# Redesigning a nanobody against a bacterial peroxidase

The target, a bacterial peroxidase: MHDYTQAGLNPREKAIADFAVKVTRAPNTNCPDDIENLRSQGMSDRDIVSLVEIIAYYNMSTRIFESLSTIE

The starting nanobody, numbered sequentially along the chain: QVQLVESGGGSVQAGGSLRLSCAASGSSIIILSAGWFRQAPGKEREGVAALDVLRGRTYYADSVKGRFTVSLDNAKNTVYLQMNSLKPEDTALYYCAADVLEIGPGGSPRLHPYWGQGTQVTVSA

Predicted structure:
Amino acid sequence: MHDYTQAGLNPREKAIADFAVKVTRAPNTNCPDDIENLRSQGMSDRDIVSLVEIIAYYNMSTRIFESLSTIE
Amino acid sequence: QVQLVESGGGSVQAGGSLRLSCAASGSSIIILSAGWFRQAPGKEREGVAALDVLRGRTYYADSVKGRFTVSLDNAKNTVYLQMNSLKPEDTALYYCAADVLEIGPGGSPRLHPYWGQGTQVTVSA
């Protein structure tokens, strides 16, 4: 269910998507392996910092969707 | 450059069904969230349904709950709105919107919101 499988994603994109899901659903991300996985896919430390900032921004902003709907 | 292309709108009798599609163009993109909004003449735009991919949650307006279903086909980067048991009050211009994570050639990520141009849904009594 929580497996984010996409046929159109290359390994780097999949690593990014998996990381974003993990950070969002399990916000305690104190795990060096997660960062090293991104580095192994060729991401610079600058790009990794940018990704973390984007995920943090996303998590702050998506609460707008919750206010627009009345789900149980 | 990412574009959202809506399709599936049209005219239908009350009680009928339609499926709206919203295809995100481009490669190296990841949809983080998507939503369907609608605006009827003389009314303010309202949220209809939303999908939060990162949280794995869906949201619906009370007026459509149980009748509409939002979903995502990740392989096609396409968001759907299945609309069943349609009523005349569902008549509106329907827009999709999405927060899209774009992955540059070097792996540089960027998040950007996109809106479609809208597709008309008309439900006759």

All structures and binding effects here, however plausible, were computed rather than measured.

## Replacing Ser33, Leu54, Pro105 and Leu111

The first candidate put threonine in place of Ser33, serine in place of Leu54, arginine in place of Pro105 and tyrosine in place of Leu111. It badly underperformed the starting nanobody in silico, yielding no reliable docked structure.

Leu54, in CDR2, had rested against the target's Ala20, Val21, Thr24 and Tyr58, a largely nonpolar patch that serine would cover poorly. That is a plausible cause, but the other replacements could also have contributed. The starting nanobody remained the running best.

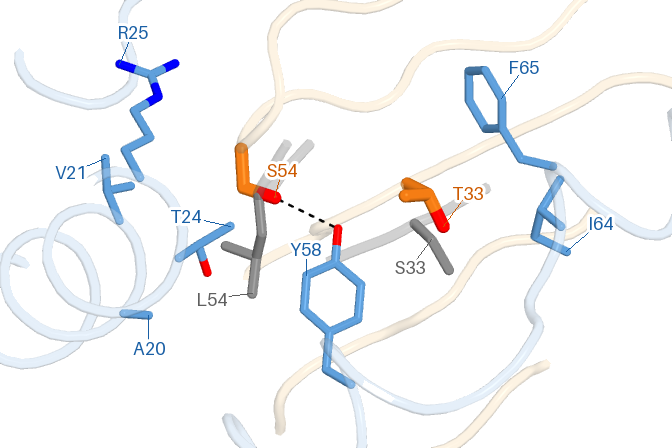
Serine in place of Leu54 and threonine in place of Ser33 near the target's Val21, Tyr58 and Phe65, with old side chains gray, new ones orange and target residues blue. In every panel, a dashed line is a polar contact in that particular model; a bond that most other predictions lack is treated as absent in the text.

## Replacing Leu32

Phenylalanine in place of Leu32, in CDR1, outperformed the running best in silico and was carried forward. Leucine had touched the target's Tyr58 and made a backbone hydrogen bond to it. Phenylalanine kept both interactions and also reached the target's Ala20, suggesting that the larger ring filled nonpolar space left open by leucine.

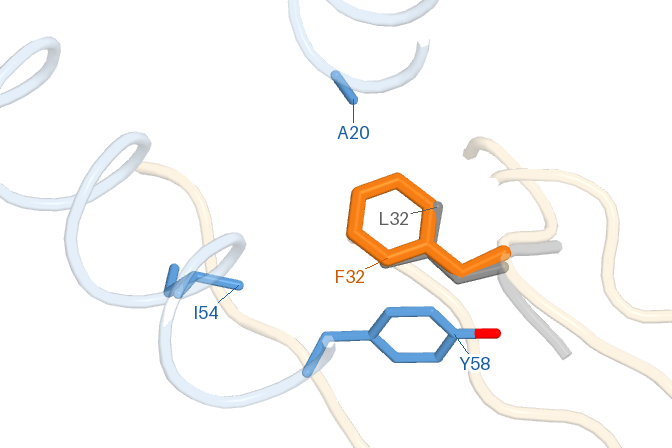
Phenylalanine in place of Leu32, with the target's Ala20, Ile54 and Tyr58.

## Replacing Ile30

With leucine in place of Ile30, the next candidate outperformed in silico and became the running best. This CDR1 position stayed against the target's Ile16 and Ala17 but traded Glu13 for Leu9, probably a better partner for a hydrocarbon side chain.

Elsewhere, the binder's Ile103 gained a backbone hydrogen bond to the target's Arg12, while its Ser28 lost one to Glu13 and its Pro109 left Ile54.

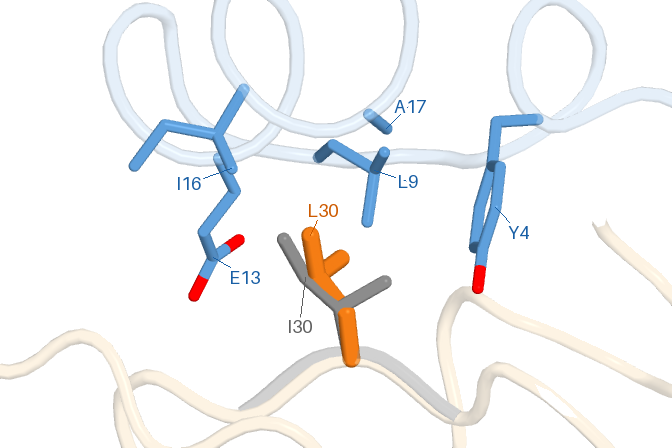
Leucine in place of Ile30, with the target's Leu9, Glu13, Ile16 and Ala17.

## Replacing Gly107 and Pro113

Alanine in place of Gly107 and glutamine in place of Pro113, both in CDR3, together outperformed the running best in silico and were kept. Alanine, like glycine, only grazed the target's Asp47. Glutamine brushed the target's Arg63, Ile64 and Ser67, where proline had made no lasting contact. Such faint contacts did not explain the gain, and neither replacement was tested alone.

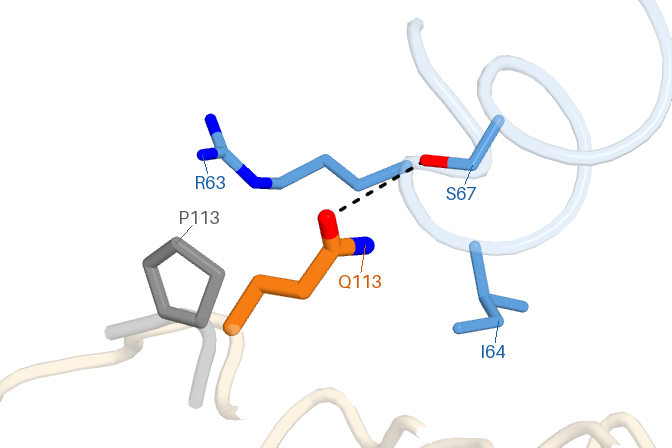
Glutamine in place of Pro113, with the target's Arg63, Ile64 and Ser67.

## Replacing Phe32

Tyrosine in place of Phe32 underperformed by a wide margin in silico, so phenylalanine stayed. The ring still met the target's Ala20 and Tyr58, and the backbone hydrogen bond survived, so the contacts offered no explanation. One possibility is that the added hydroxyl was buried in nonpolar surroundings without a hydrogen-bonding partner.

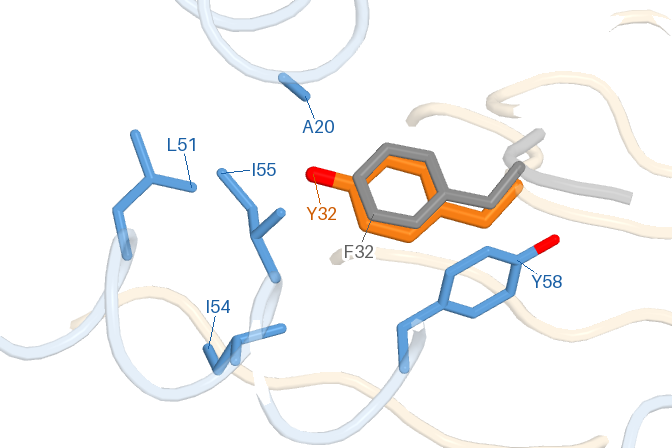
Tyrosine in place of Phe32, with the target's Ala20, Leu51, Ile54, Ile55 and Tyr58.

## Replacing Asp99

Glutamate in place of Asp99, in CDR3, matched the running best in silico and was not adopted. Aspartate had lain against the target's Arg63 and hydrogen-bonded to the backbone of Ile64. The longer glutamate leaned on the target's Tyr58 instead, apparently an even exchange.

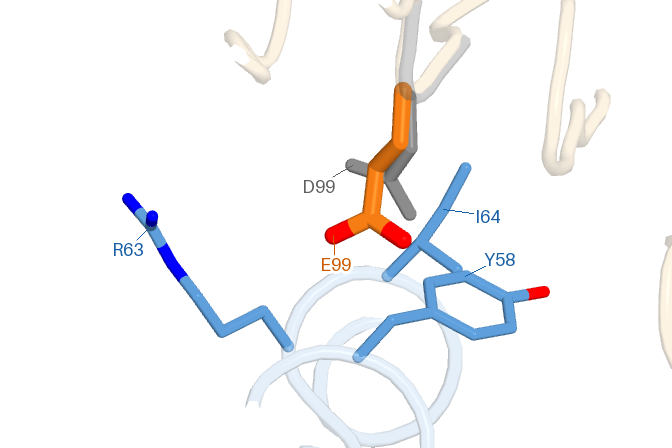
Glutamate in place of Asp99, with the target's Tyr58, Arg63 and Ile64.

## Replacing Arg55

A candidate with lysine in place of Arg55, in CDR2, came out about level in silico, and arginine was retained. Arginine's hydrogen bond to the backbone of the target's Asn59 gave way to glancing contacts with Thr24, Arg25, Asn59 and Thr62, while the binder's Val53 picked up the target's Asp3. The bond was perhaps worth little, or its loss was offset.

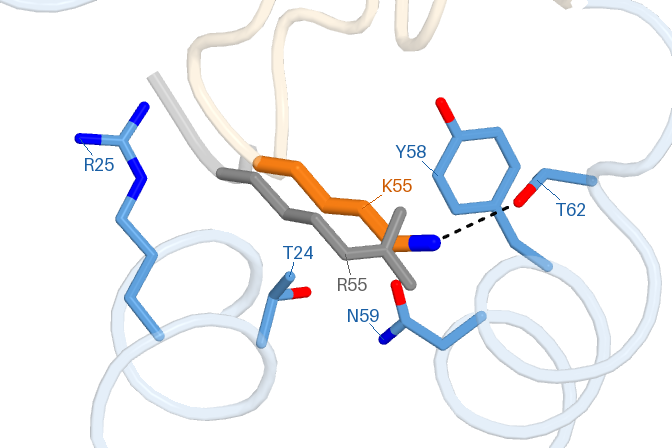
Lysine in place of Arg55, with the target's Thr24, Arg25, Asn59 and Thr62.

## Replacing Ser33

Phenylalanine in place of Ser33, in CDR1, underperformed in silico and was dropped. The ring found no partner beyond the target's Tyr58, which serine already touched. Meanwhile, the binder's Ala50 lost the target's Phe65, and its Arg55 came near the similarly charged Arg63. The extra bulk may have disturbed the surrounding fit.

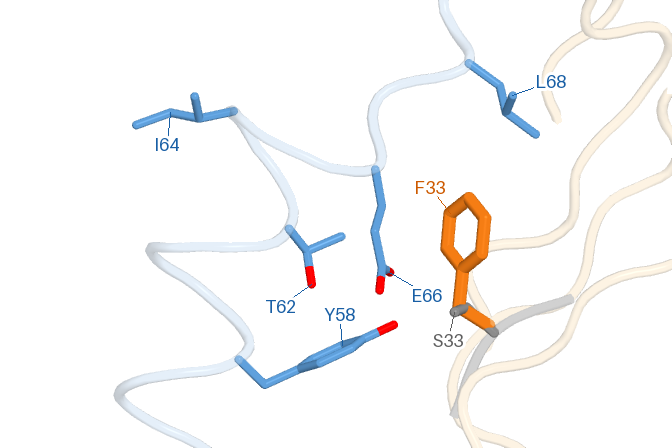
Phenylalanine in place of Ser33, with the target's Tyr58, Thr62, Ile64, Glu66 and Leu68.

## Replacing Pro109

With arginine in place of Pro109, in CDR3, the candidate heavily underperformed in silico and was discarded. Proline had nestled against the target's Asp47 and Leu51. Arginine gave up that packing and brought its positive charge close to the target's Arg12, and the binder's Ser108 lost its hydrogen bond to Asp47. Repulsion and lost packing probably outweighed the contacts gained by the binder's Ser28 and Ala75.

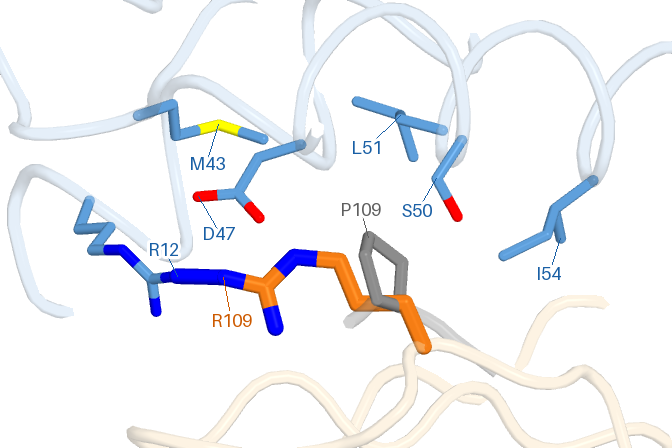
Arginine in place of Pro109, with the target's Arg12, Asp47 and Leu51.

## Replacing Val53, Leu54, Gly104 and Pro109

This candidate combined threonine in place of Val53, methionine in place of Leu54, lysine in place of Gly104 and serine in place of Pro109. In silico it underperformed severely, and none of the replacements was kept.

The nanobody shifted on the target. Threonine lost valine's packing against the target's Tyr4, and serine only skimmed Ser50 and Ile54. Methionine kept leucine's partners and added the target's Val21, while a backbone hydrogen bond to Arg12 passed from the binder's Ile103 to the new lysine. Lost nonpolar packing at binder positions 53 and 109 was a possible cause, though neither change was isolated.

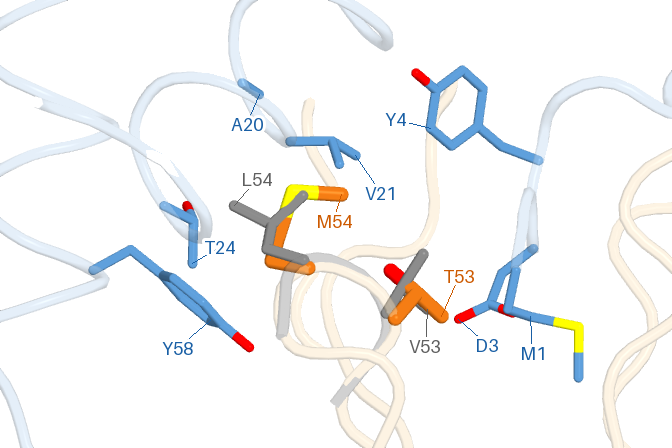
Methionine in place of Leu54 and threonine in place of Val53, with the target's Tyr4, Ala20, Val21, Thr24 and Tyr58.

## Replacing Ser33

Asparagine in place of Ser33 underperformed in silico, leaving the running best unchanged. It reached beyond the target's Tyr58 to Ile64 and Phe65, but the binder's Asp52 stopped packing against Tyr58. As with phenylalanine, a larger side chain seemed to gain its room at a neighbor's expense.

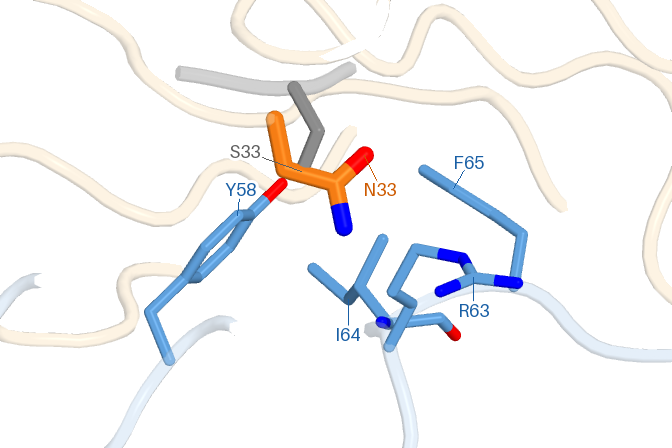
Asparagine in place of Ser33, with the target's Tyr58, Arg63, Ile64 and Phe65.

## Replacing Ser33 and Asp52

Arginine in place of Ser33, paired with glycine in place of Asp52, underperformed sharply in silico and was set aside. Arginine still touched the target's Tyr58, but glycine lost the CDR2 aspartate's hydrogen bond to that residue and its packing against Tyr58 and Phe65.

The binding pose moved, and the binder's Arg55 lost its bond to the target's Asn59 and pressed against Arg63, another positive charge. Crowding, the missing aspartate or both could have been responsible.

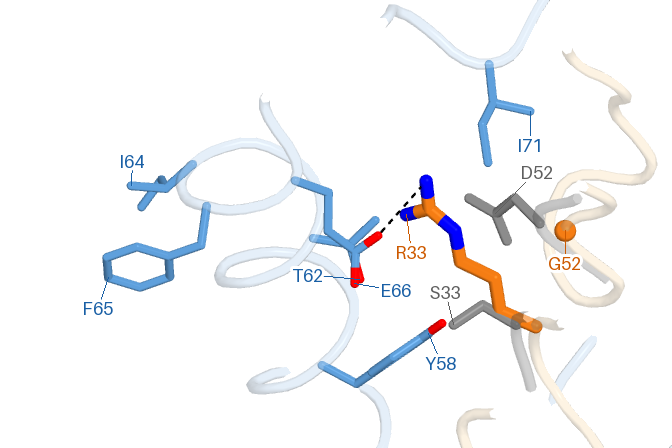
Arginine in place of Ser33 and glycine in place of Asp52, with the target's Tyr58, Ile64 and Phe65.

## Replacing Ser33, Arg57, Ala97 and Ile103

Next came aspartate in place of Ser33, lysine in place of Arg57, leucine in place of Ala97 and leucine in place of Ile103. The combination underperformed in silico and went no further.

The new aspartate hydrogen-bonded to the target's Tyr58, but the binder's Phe32 and Asp52 both lost their bonds to it. In CDR3, Leu97 settled against the target's Ile64 and Leu103 reproduced isoleucine's contacts, while CDR2 position 57 still had no stable partner. Disruption around the target's Tyr58 was a reasonable suspect, though unproven.

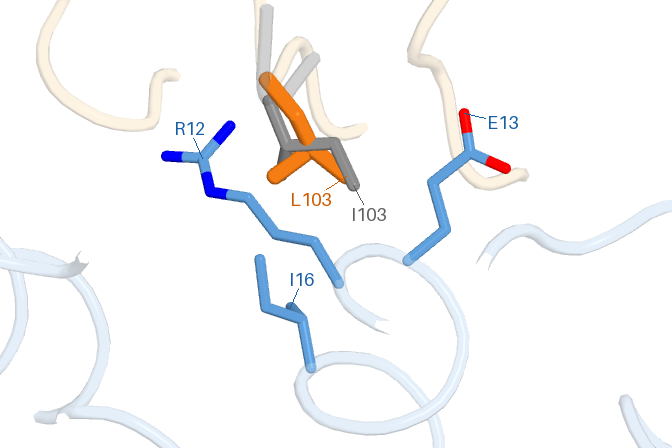
Leucine in place of Ile103, with the target's Arg12, Glu13 and Ile16.

## Replacing Asp99, Ala107, Pro109 and Gln113

Another candidate put arginine in place of Asp99, glycine in place of Ala107, valine in place of Pro109 and leucine in place of Gln113. It outperformed in silico and took over as the running best.

In a shifted pose, arginine formed a salt bridge with the target's Glu72 and a hydrogen bond to the backbone of Ser67. Valine lay against the target's Ser50, Leu51 and Ile54, leucine turned glutamine's faint contacts into packing against Leu68 and Thr70, and glycine stayed peripheral.

The binder's Ile103 and Ser108 lost their hydrogen bonds to the target's Arg12 and Asp47. Charge pairing and nonpolar coverage plausibly more than compensated, but the credit belonged to the whole set.

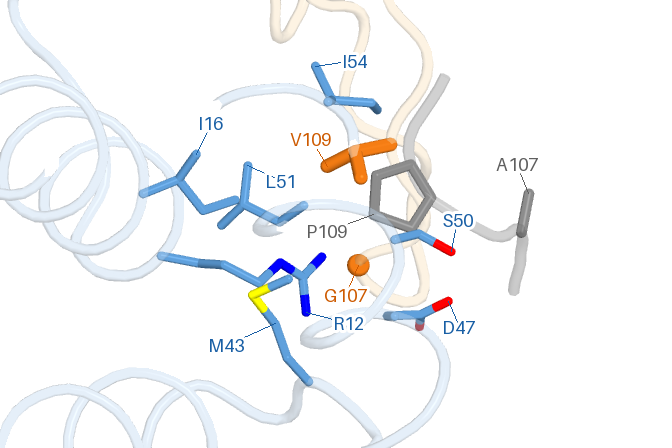
Valine in place of Pro109 and glycine in place of Ala107, with the target's Asp47, Ser50, Leu51 and Ile54.

## Replacing Arg99 and Val109

With aspartate in place of Arg99 and leucine in place of Val109, the candidate underperformed in silico, so arginine and valine stayed. The pose changed again. Aspartate rested on the target's Tyr58, giving up the links to Glu72 and Ser67, and leucine kept only Leu51 among valine's partners. Either loss could have accounted for the decline.

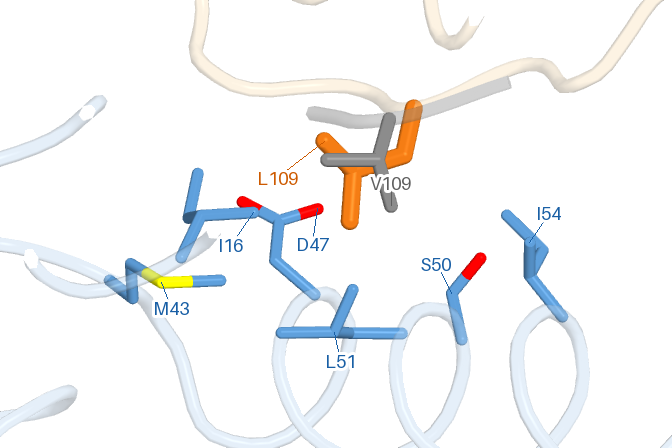
Leucine in place of Val109, with the target's Ser50, Leu51 and Ile54.

## Replacing Leu54

Isoleucine in place of Leu54 underperformed the running best in silico and was not retained. It preserved the backbone hydrogen bond to the target's Arg25 and the packing against Ala20, Thr24 and Tyr58, but exchanged Tyr4 for Val21. With such similar contacts the reason was unclear, though branching closer to the backbone may have fitted less comfortably.

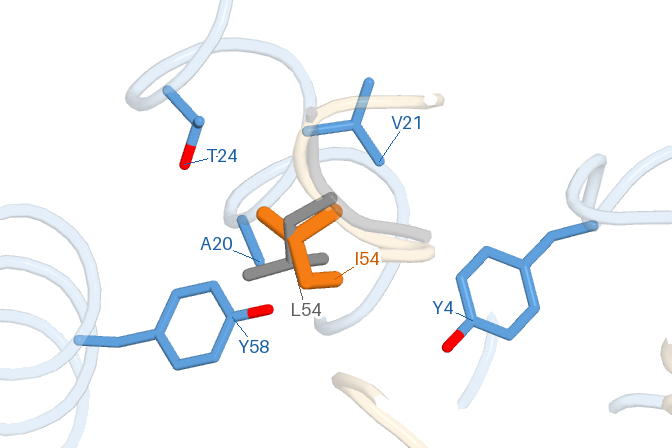
Isoleucine in place of Leu54, with the target's Tyr4, Ala20, Val21, Thr24 and Tyr58.

## The final design and what this target wants

The best design overall carried leucine in place of Ile30, phenylalanine in place of Leu32, arginine in place of Asp99, valine in place of Pro109 and leucine in place of Pro113. It far outperformed the starting nanobody in silico, with a confidently predicted interface.

Its sequence: QVQLVESGGGSVQAGGSLRLSCAASGSSILIFSAGWFRQAPGKEREGVAALDVLRGRTYYADSVKGRFTVSLDNAKNTVYLQMNSLKPEDTALYYCAARVLEIGPGGSVRLHLYWGQGTQVTVSA

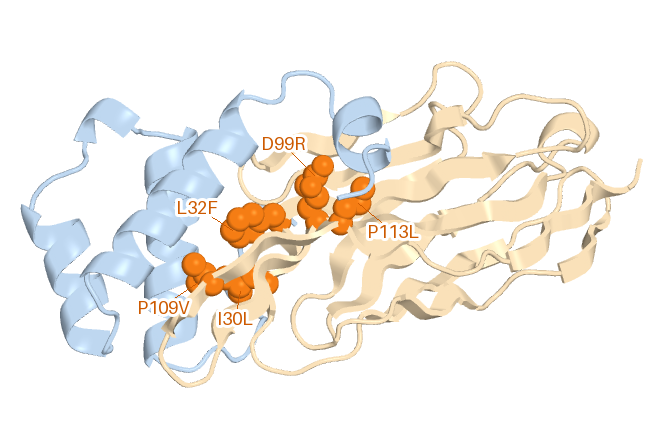
The whole final complex, with the target pale blue, the binder pale orange and side chains that differ from the start shown as orange spheres.

The predictions favored a binder built around the target's Tyr58, which met the binder's Phe32, Ser33, Asp52, Leu54 and Leu111. Single replacements supported an aromatic ring without a hydroxyl at binder position 32, a small serine at 33, and leucine over isoleucine at both 30 and 54. The binder's Asp52 supplied a hydrogen bond to Tyr58, while position 55 accepted arginine or lysine.

In CDR3, the predictions favored a combination: arginine at 99 facing the target's Glu72, a compact nonpolar valine at 109 against Leu51 and Ile54, and leucine at 113 against Leu68 and Thr70. Their individual contributions remained unresolved.

The changes to avoid, by these predictions, were tyrosine at binder position 32, larger side chains at 33, and arginine at 109 near the target's Arg12. Candidates that stripped away the binder's Asp52 or put polar residues at 53 or 54 also fared poorly, though always alongside other replacements.